# Mutating a nanobody against a LysR-type helix-turn-helix protein

The starting design was a 113-residue nanobody modelled against a mostly helical surface of an HTH lysR-type domain-containing protein from Streptomycetaceae. Its CDR2 covered a helix end and the adjoining loop, while CDR1 and CDR3 reached both the target's N-terminal region and a helix near its C-terminus. Every structure and binding effect described here was computed rather than measured.

Target sequence: MDVHGRVVRAFVVLAEELHFSRAARILFVSQPTLSKQMKALERTLGVPLFVRDHAGVRLAPSGEAFLPHARQILLAWEGARQAVEGCAREPDEGA

Starting nanobody: DVQLQASGGGSVQAGGSLRLSCVASQNNFIIDIMGWYRQVPGSQRERVALINPDNTDLAGSVEGRFTISRDNAKNSIYLQMNNLKPEDSAVYYCRAFEIASYWGQGTQVTVSS

Numbering is sequential along each chain, with no antibody scheme applied. The binder's Leu50, Asn52, Asn55 and Asp57 gathered around target Phe28, and Asp57 also paired with target Arg25. In CDR1, Asp32 formed a salt bridge with target Arg9, and Phe29 lay against target Leu75 and Glu78. In CDR3, Arg95 paired with target Glu16 and Glu17, while Phe97 and Ile99 covered hydrophobic side chains.

## Asn28Asp, Ile30Gln, Leu50Met and Ser101Asp

Predicted binding for this variant showed a large loss relative to the starting design, which remained the parent. No reliable pose emerged. In the parent, Leu50 rested on target Arg25, Ile26 and Phe28, and Ser101 made a backbone hydrogen bond to target Glu16. An aspartate beside that glutamate could be repelled, though any of the four mutations might have contributed.

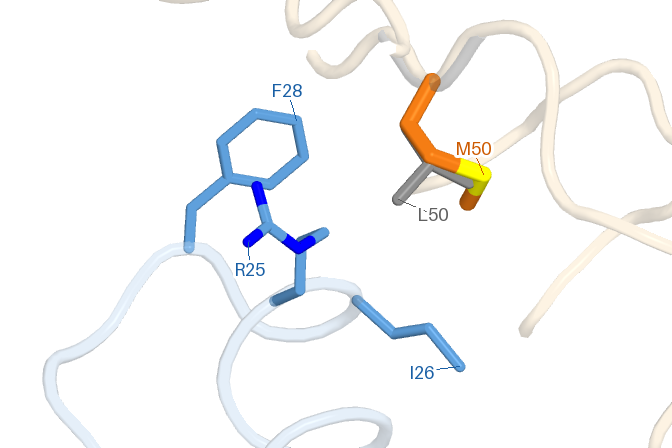
Leu50Met is overlaid on the parent's pose near target Arg25, Ile26 and Phe28, with the old side chain gray, the new one orange and target residues blue. Dashes in these pictures mark polar contacts in a single prediction; the description keeps to bonds found in a majority of the models.

## Phe97Leu and Ile99Gln

With Phe97Leu and Ile99Gln present, the binder's hold was predicted to loosen sharply, and its position became uncertain. The parent's Phe97 had covered target Ile26, and its Ile99 had sat on target Leu74 and Leu75. Shrinking the first and making the second polar probably weakened the hydrophobic packing.

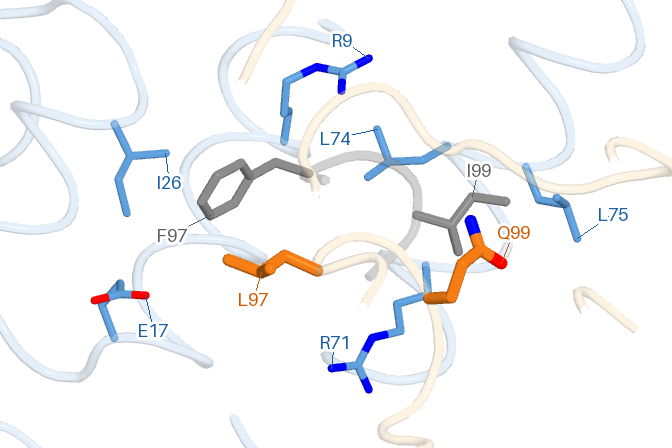
Phe97Leu and Ile99Gln are shown with target residues including Ile26, Leu74 and Leu75.

## Ile33Val and Asn52Thr

Once the binder took on Ile33Val and Asn52Thr, its modelled engagement was severely impaired. Valine, one carbon shorter, only grazed target Ile26, and binder Phe97 lost its backbone hydrogen bond to target Arg9. The new Thr52 still met target Phe28, so the contacts pointed more toward position 33, without isolating it.

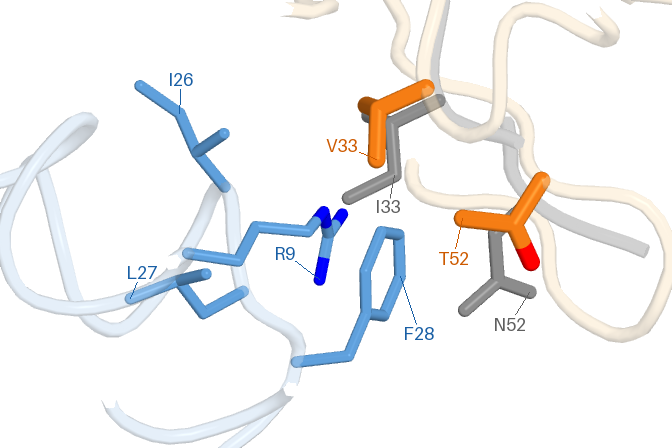
Ile33Val and Asn52Thr appear beside target Arg9, Ile26, Leu27 and Phe28.

## Asp32Pro and Ile33Thr

The computed verdict on Asp32Pro with Ile33Thr was an improved binder, and this variant became the parent. Its Thr33 kept the packing against target Ile26 while adding hydrogen bonds to that residue's backbone and to target Arg9. Threonine offers both a methyl and a hydroxyl, which plausibly suited this partly polar site.

Binder Pro32 rested against target Arg9 in place of the salt bridge and may have stiffened the loop. The pair came out ahead even though binder Phe29 left target Leu75 and binder Phe97 lost its backbone bond to target Arg9.

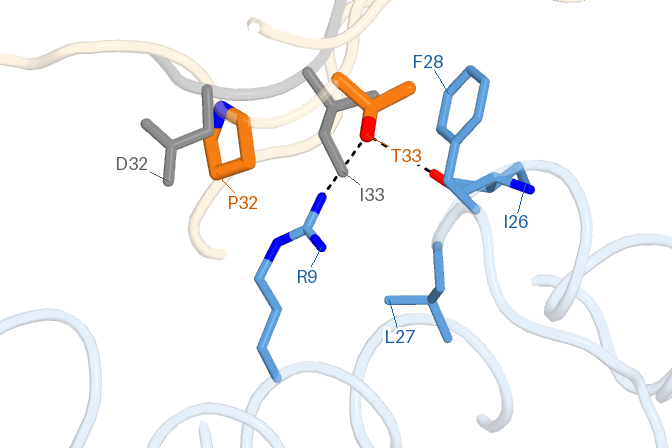
Asp32Pro and Ile33Thr are drawn with target Arg9, Ile26, Leu27 and Phe28.

## Asn28Gly, Ile30Arg, Glu98Ala and Ile99Val

For these four mutations the binding prediction was favorable, and all were carried into the new parent. Binder Gly28 kept the backbone hydrogen bond to target Gln82, binder Asn27 gained one to the same residue, and binder Phe29 returned to target Leu75. Glycine's flexibility may have let CDR1 settle against the helix.

The binder's Ile30 and Glu98 had no stable contacts in the previous parent. Ala98 had none either, while Arg30 lay against target Arg81 despite their like charges. Binder Val99 kept target Leu74 and Leu75 but gave up Arg71. No single mutation could be credited.

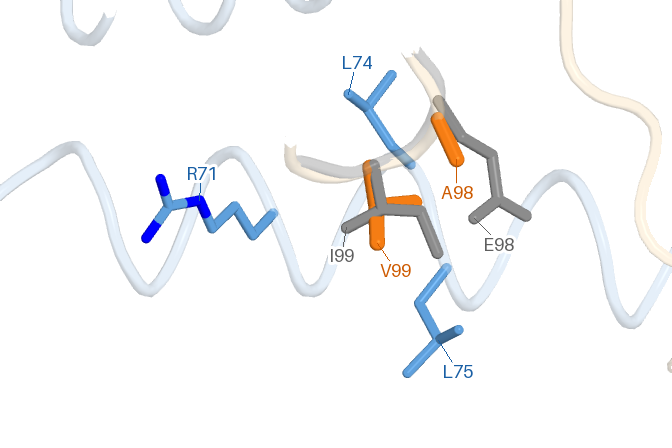
Ile99Val and Glu98Ala are shown with target Arg71, Leu74 and Leu75.

## Arg30Gly, Asn52His, Asn55Gln and Asp57Tyr

Computed binding for this variant fell far below the parent's, and no dependable pose was found. The three CDR2 mutations enlarged side chains that had fitted around target Phe28, and Asp57Tyr also removed the charge that paired with target Arg25. Crowding and the missing salt bridge were both plausible causes.

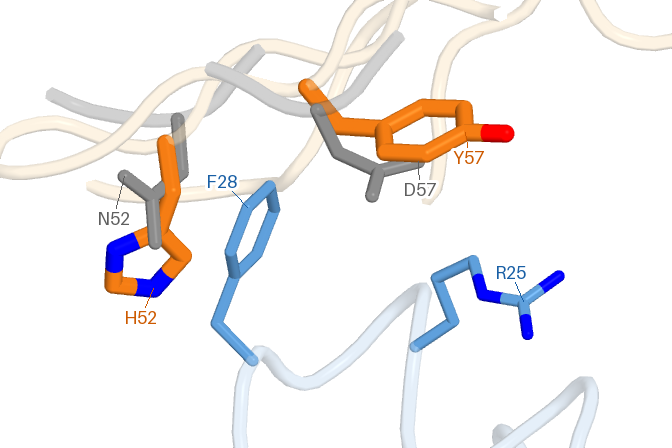
Asp57Tyr and Asn52His appear with target Arg25 and Phe28.

## Phe29Tyr, Arg95Thr, Phe97Pro and Ser101Asp

With this set in place, the binder's grip was expected to weaken greatly, and the complex could not be modelled with confidence. The CDR3 mutations removed the arginine paired with target Glu17, the ring on target Ile26 and the hydroxyl bonded to target Glu16. They also made the loop more negative, probably a poor match for those glutamates.

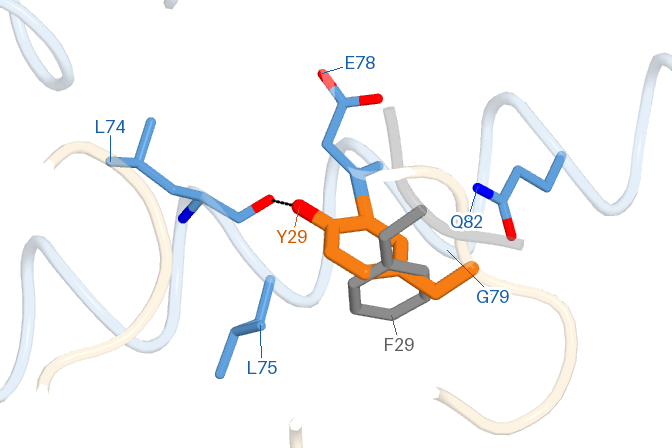
Phe29Tyr is drawn with target residues including Leu75, Glu78 and Gln82.

## Ile51Leu and Ser101Leu

Adopting Ile51Leu and Ser101Leu left predicted engagement badly impaired. Binder position 51 only brushed target Phe28 either way. The new Leu101 touched target Glu16 but lost serine's hydrogen bonding, so a greasy group beside a carboxylate was the likelier problem. Elsewhere, binder Phe97 regained its backbone bond to target Arg9, and binder Asn27 lost its bond to target Gln82.

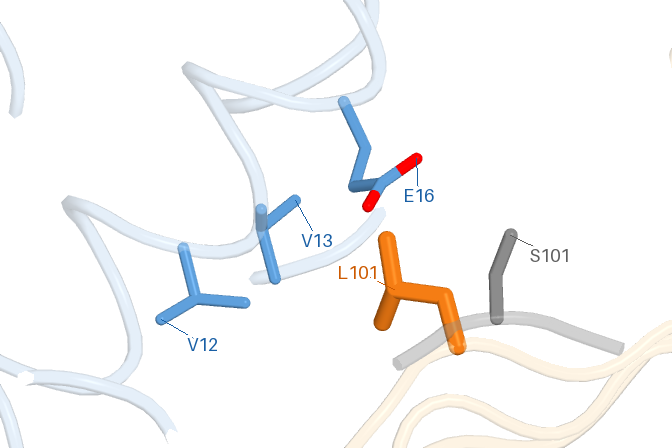
Ser101Leu is shown beside target Val12, Val13 and Glu16.

## Asn27Ser, Gly28Arg, Phe29Tyr and Thr56Val

This variant was predicted to be a roughly equivalent binder, so the parent stayed. Its Tyr29 covered target Leu75, Glu78 and Gln82 as phenylalanine had, and its Arg28 kept the bond to Gln82, which needed only backbone atoms. Binder Ser27 lost contact, Val56 remained peripheral, and Val99 gained a backbone bond to target Arg71.

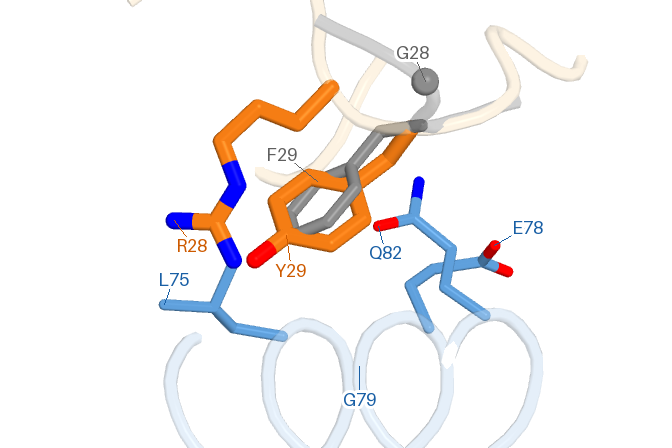
Phe29Tyr and Gly28Arg appear with target Leu75, Glu78, Gly79 and Gln82.

## Arg30His and Asn52Phe

For Arg30His with Asn52Phe, the result was a large loss in predicted binding, with no trustworthy pose. The parent's Arg30 had touched target Arg81, and its Asn52 target Phe28. Aromatic rings can stack well, but there may have been no room here for another.

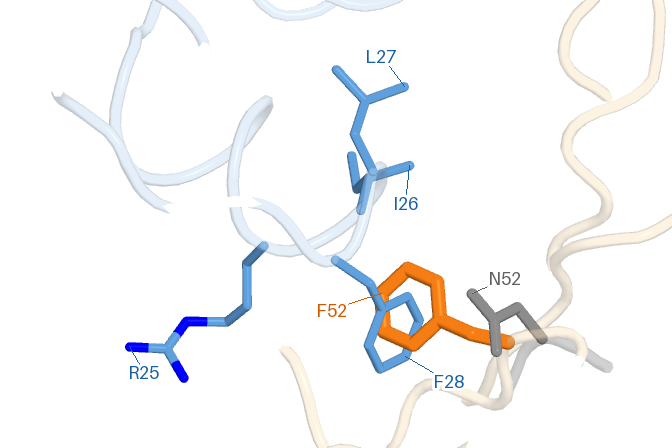
Asn52Phe is overlaid on the parent's pose beside target Arg25, Ile26, Leu27 and Phe28.

## Asn27Glu, Gly28Leu, Asn52Pro and Phe97Gly

Given these mutations, the modelled hold loosened drastically and the binder had no clear placement. Glycine at binder position 97 removed the side chain covering target Ile26, and proline could have distorted CDR2 beside target Phe28. Their effects could not be separated from those of the CDR1 changes near target Gln82.

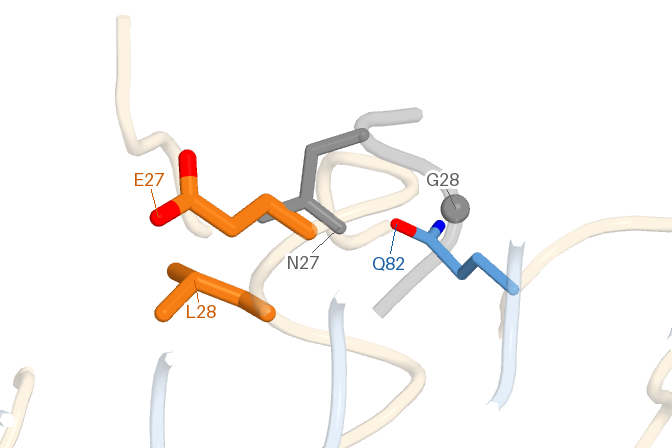
Asn27Glu and Gly28Leu are overlaid on the parent's pose with target Gln82.

## Leu50Val and Asn55Asp

When the binder acquired Leu50Val and Asn55Asp, its expected engagement was strongly impaired. Its Val50 still touched target Phe28 but no longer reached Arg25 or Ile26, suggesting that leucine's length mattered. Binder Asp55 stayed against target Phe28, although its new charge might have carried a cost too.

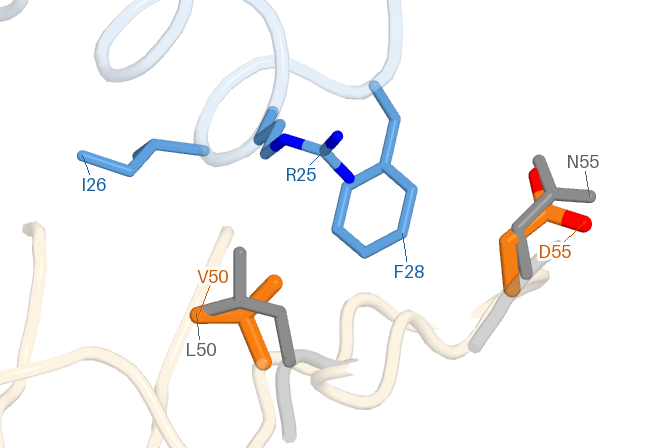
Leu50Val and Asn55Asp are drawn with target Arg25, Ile26 and Phe28.

## Gly28Ser and Phe29His

The prediction for Gly28Ser with Phe29His was a binder about equal to the parent, and neither mutation was kept. Binder Ser28 preserved the backbone bond to target Gln82, while Asn27 lost its own. The new His29 packed only against target Glu78. The contacts did not explain why these losses cost so little.

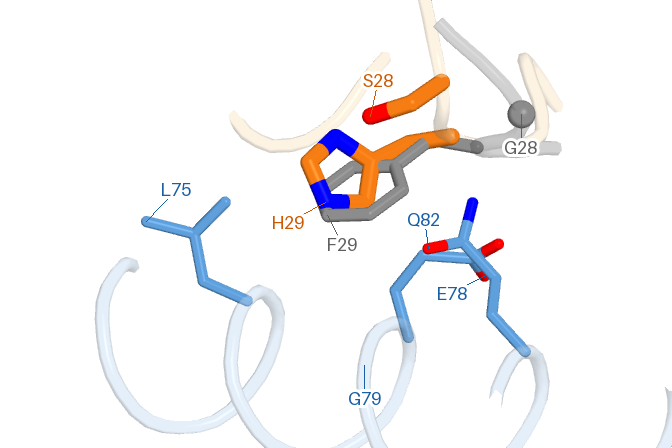
Phe29His and Gly28Ser are shown with target Leu75, Glu78, Gly79 and Gln82.

## Gly28Phe, Phe29Trp, Asn52Tyr and Arg95Val

Here the computed binding verdict was highly unfavorable, and the pose was unresolved. The variant added aromatic bulk at binder positions that had faced target Gln82, Leu75 and Phe28, and it removed the partner of target Glu17. Either crowding or the lost charge pair could have been responsible.

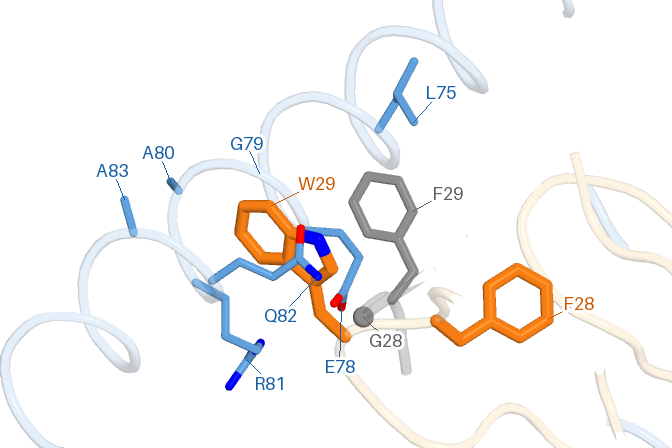
Phe29Trp and Gly28Phe are overlaid on the parent's pose near target residues including Leu75, Glu78 and Gln82.

## Phe29Tyr and Thr33Phe

Modelled binding with Phe29Tyr and Thr33Phe dropped far below the parent's. Binder Tyr29 kept the existing contacts and had been tolerated earlier, which cast suspicion on Phe33. That ring lay against target Arg9, Leu27 and Phe28 but gave up threonine's hydrogen bonds and its contact with target Ile26. A new backbone bond from binder Ala98 to target Arg9 evidently did not compensate.

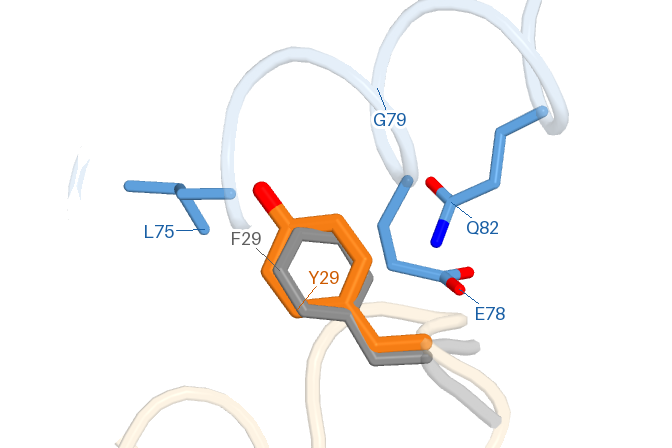
Phe29Tyr appears beside target Leu75, Glu78, Gly79 and Gln82.

## Arg30Ile and Pro53Asp

With Arg30Ile and Pro53Asp present, the predicted hold stayed about the same, and the parent was retained. Binder Ile30 leaned on target Arg81 as arginine had, while binder position 53 made no lasting contact in either form. Removing the like-charge pairing brought no evident benefit, so that repulsion was probably mild.

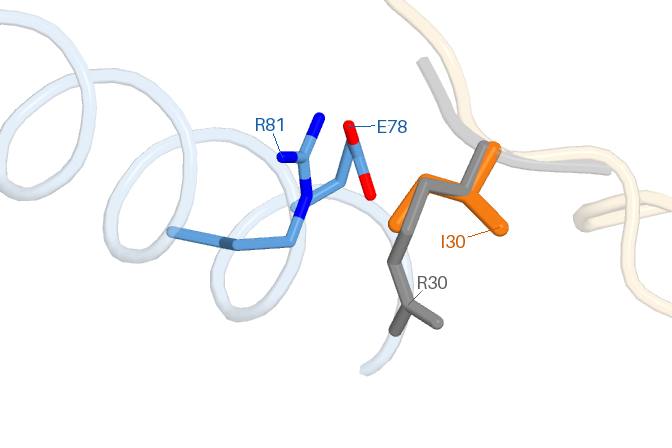
Arg30Ile is shown with target Glu78 and Arg81.

## Gly28Glu, Arg30Ser, Pro32Asp and Ser101Asn

Taking on these mutations impaired the binder's predicted engagement. That happened even though its Ser30 hydrogen-bonded to target Glu78 and Arg81, and its Asp32 restored the salt bridge to target Arg9. Binder Asn101 kept the backbone bond to target Glu16 but lost the side-chain one. Target Gln82 stayed bonded to binder Glu28 while parting from Asn27 and Phe29. The added polar contacts may have gained little over bonds to water.

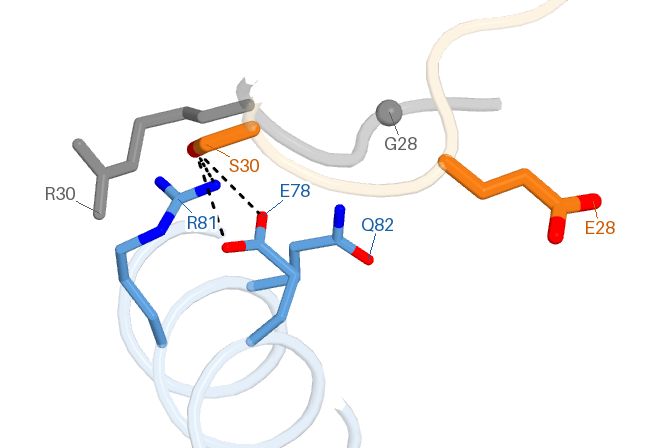
Arg30Ser and Gly28Glu are drawn with target Glu78, Arg81 and Gln82.

## Asn27Ser, Pro32Leu, Thr33Gln and Thr56Ser

This variant was computed to be a much poorer binder, and it adopted a different pose. Its Leu32 now lay on target Arg71 and Leu75, its Gln33 bonded to target Gln82, and neither new serine held a contact. The larger residues at 32 and 33 may no longer have fitted beside target Arg9 and Ile26.

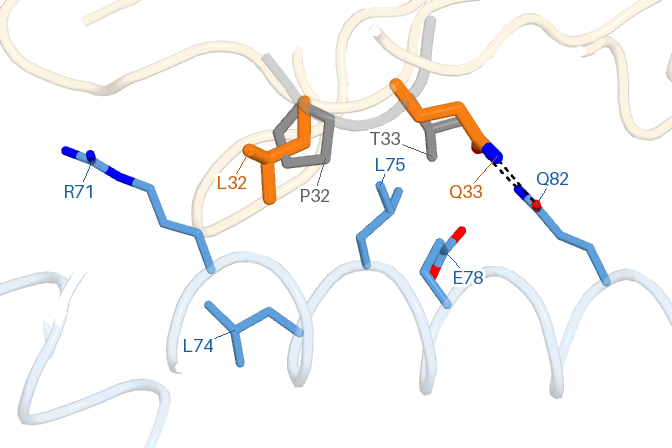
Thr33Gln and Pro32Leu are shown near target Arg71, Leu75 and Gln82, with the parent overlaid on the new pose.

## The final design and what the target wants

The best design carried Asn28Gly, Ile30Arg, Asp32Pro, Ile33Thr, Glu98Ala and Ile99Val. It was predicted to bind far better than the start, with a confidently modelled interface.

Final sequence: DVQLQASGGGSVQAGGSLRLSCVASQNGFRIPTMGWYRQVPGSQRERVALINPDNTDLAGSVEGRFTISRDNAKNSIYLQMNNLKPEDSAVYYCRAFAVASYWGQGTQVTVSS

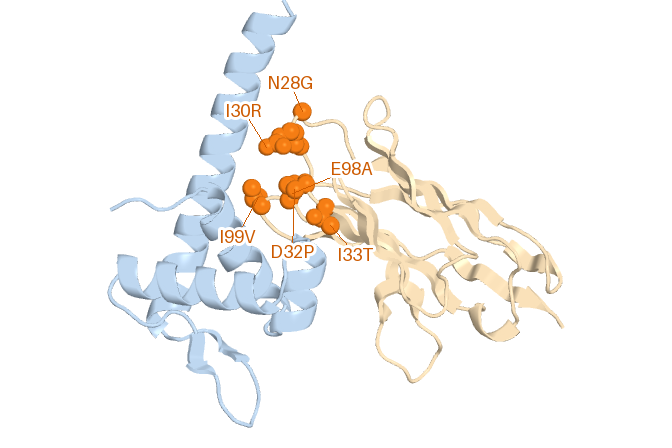
The whole final complex shows the target in pale blue and the binder in pale orange, with side chains that differ from the start as orange spheres.

Because mutations always came in groups, the preferences at individual positions are inferences. The predictions favored a small hydrogen-bonding threonine at binder position 33, together with Pro32, against target Arg9 and Ile26. Around target Phe28 and Arg25, they favored the binder's Leu50 for reach, Asn52 and Asn55 for compact packing, and Asp57 for charge. In CDR3, they favored Arg95 opposite target Glu17, Ser101's hydroxyl at target Glu16, aromatic Phe97 on target Ile26, and an aliphatic residue at 99 on target Leu74 and Leu75.

Binder positions 27 to 30 were more forgiving, with phenylalanine, tyrosine or histidine at 29 appearing in comparable designs. The changes to avoid, as the predictions had it, were extra bulk at 33, a shorter side chain at 50, and replacement of Asn52, Arg95, Phe97 or Ser101.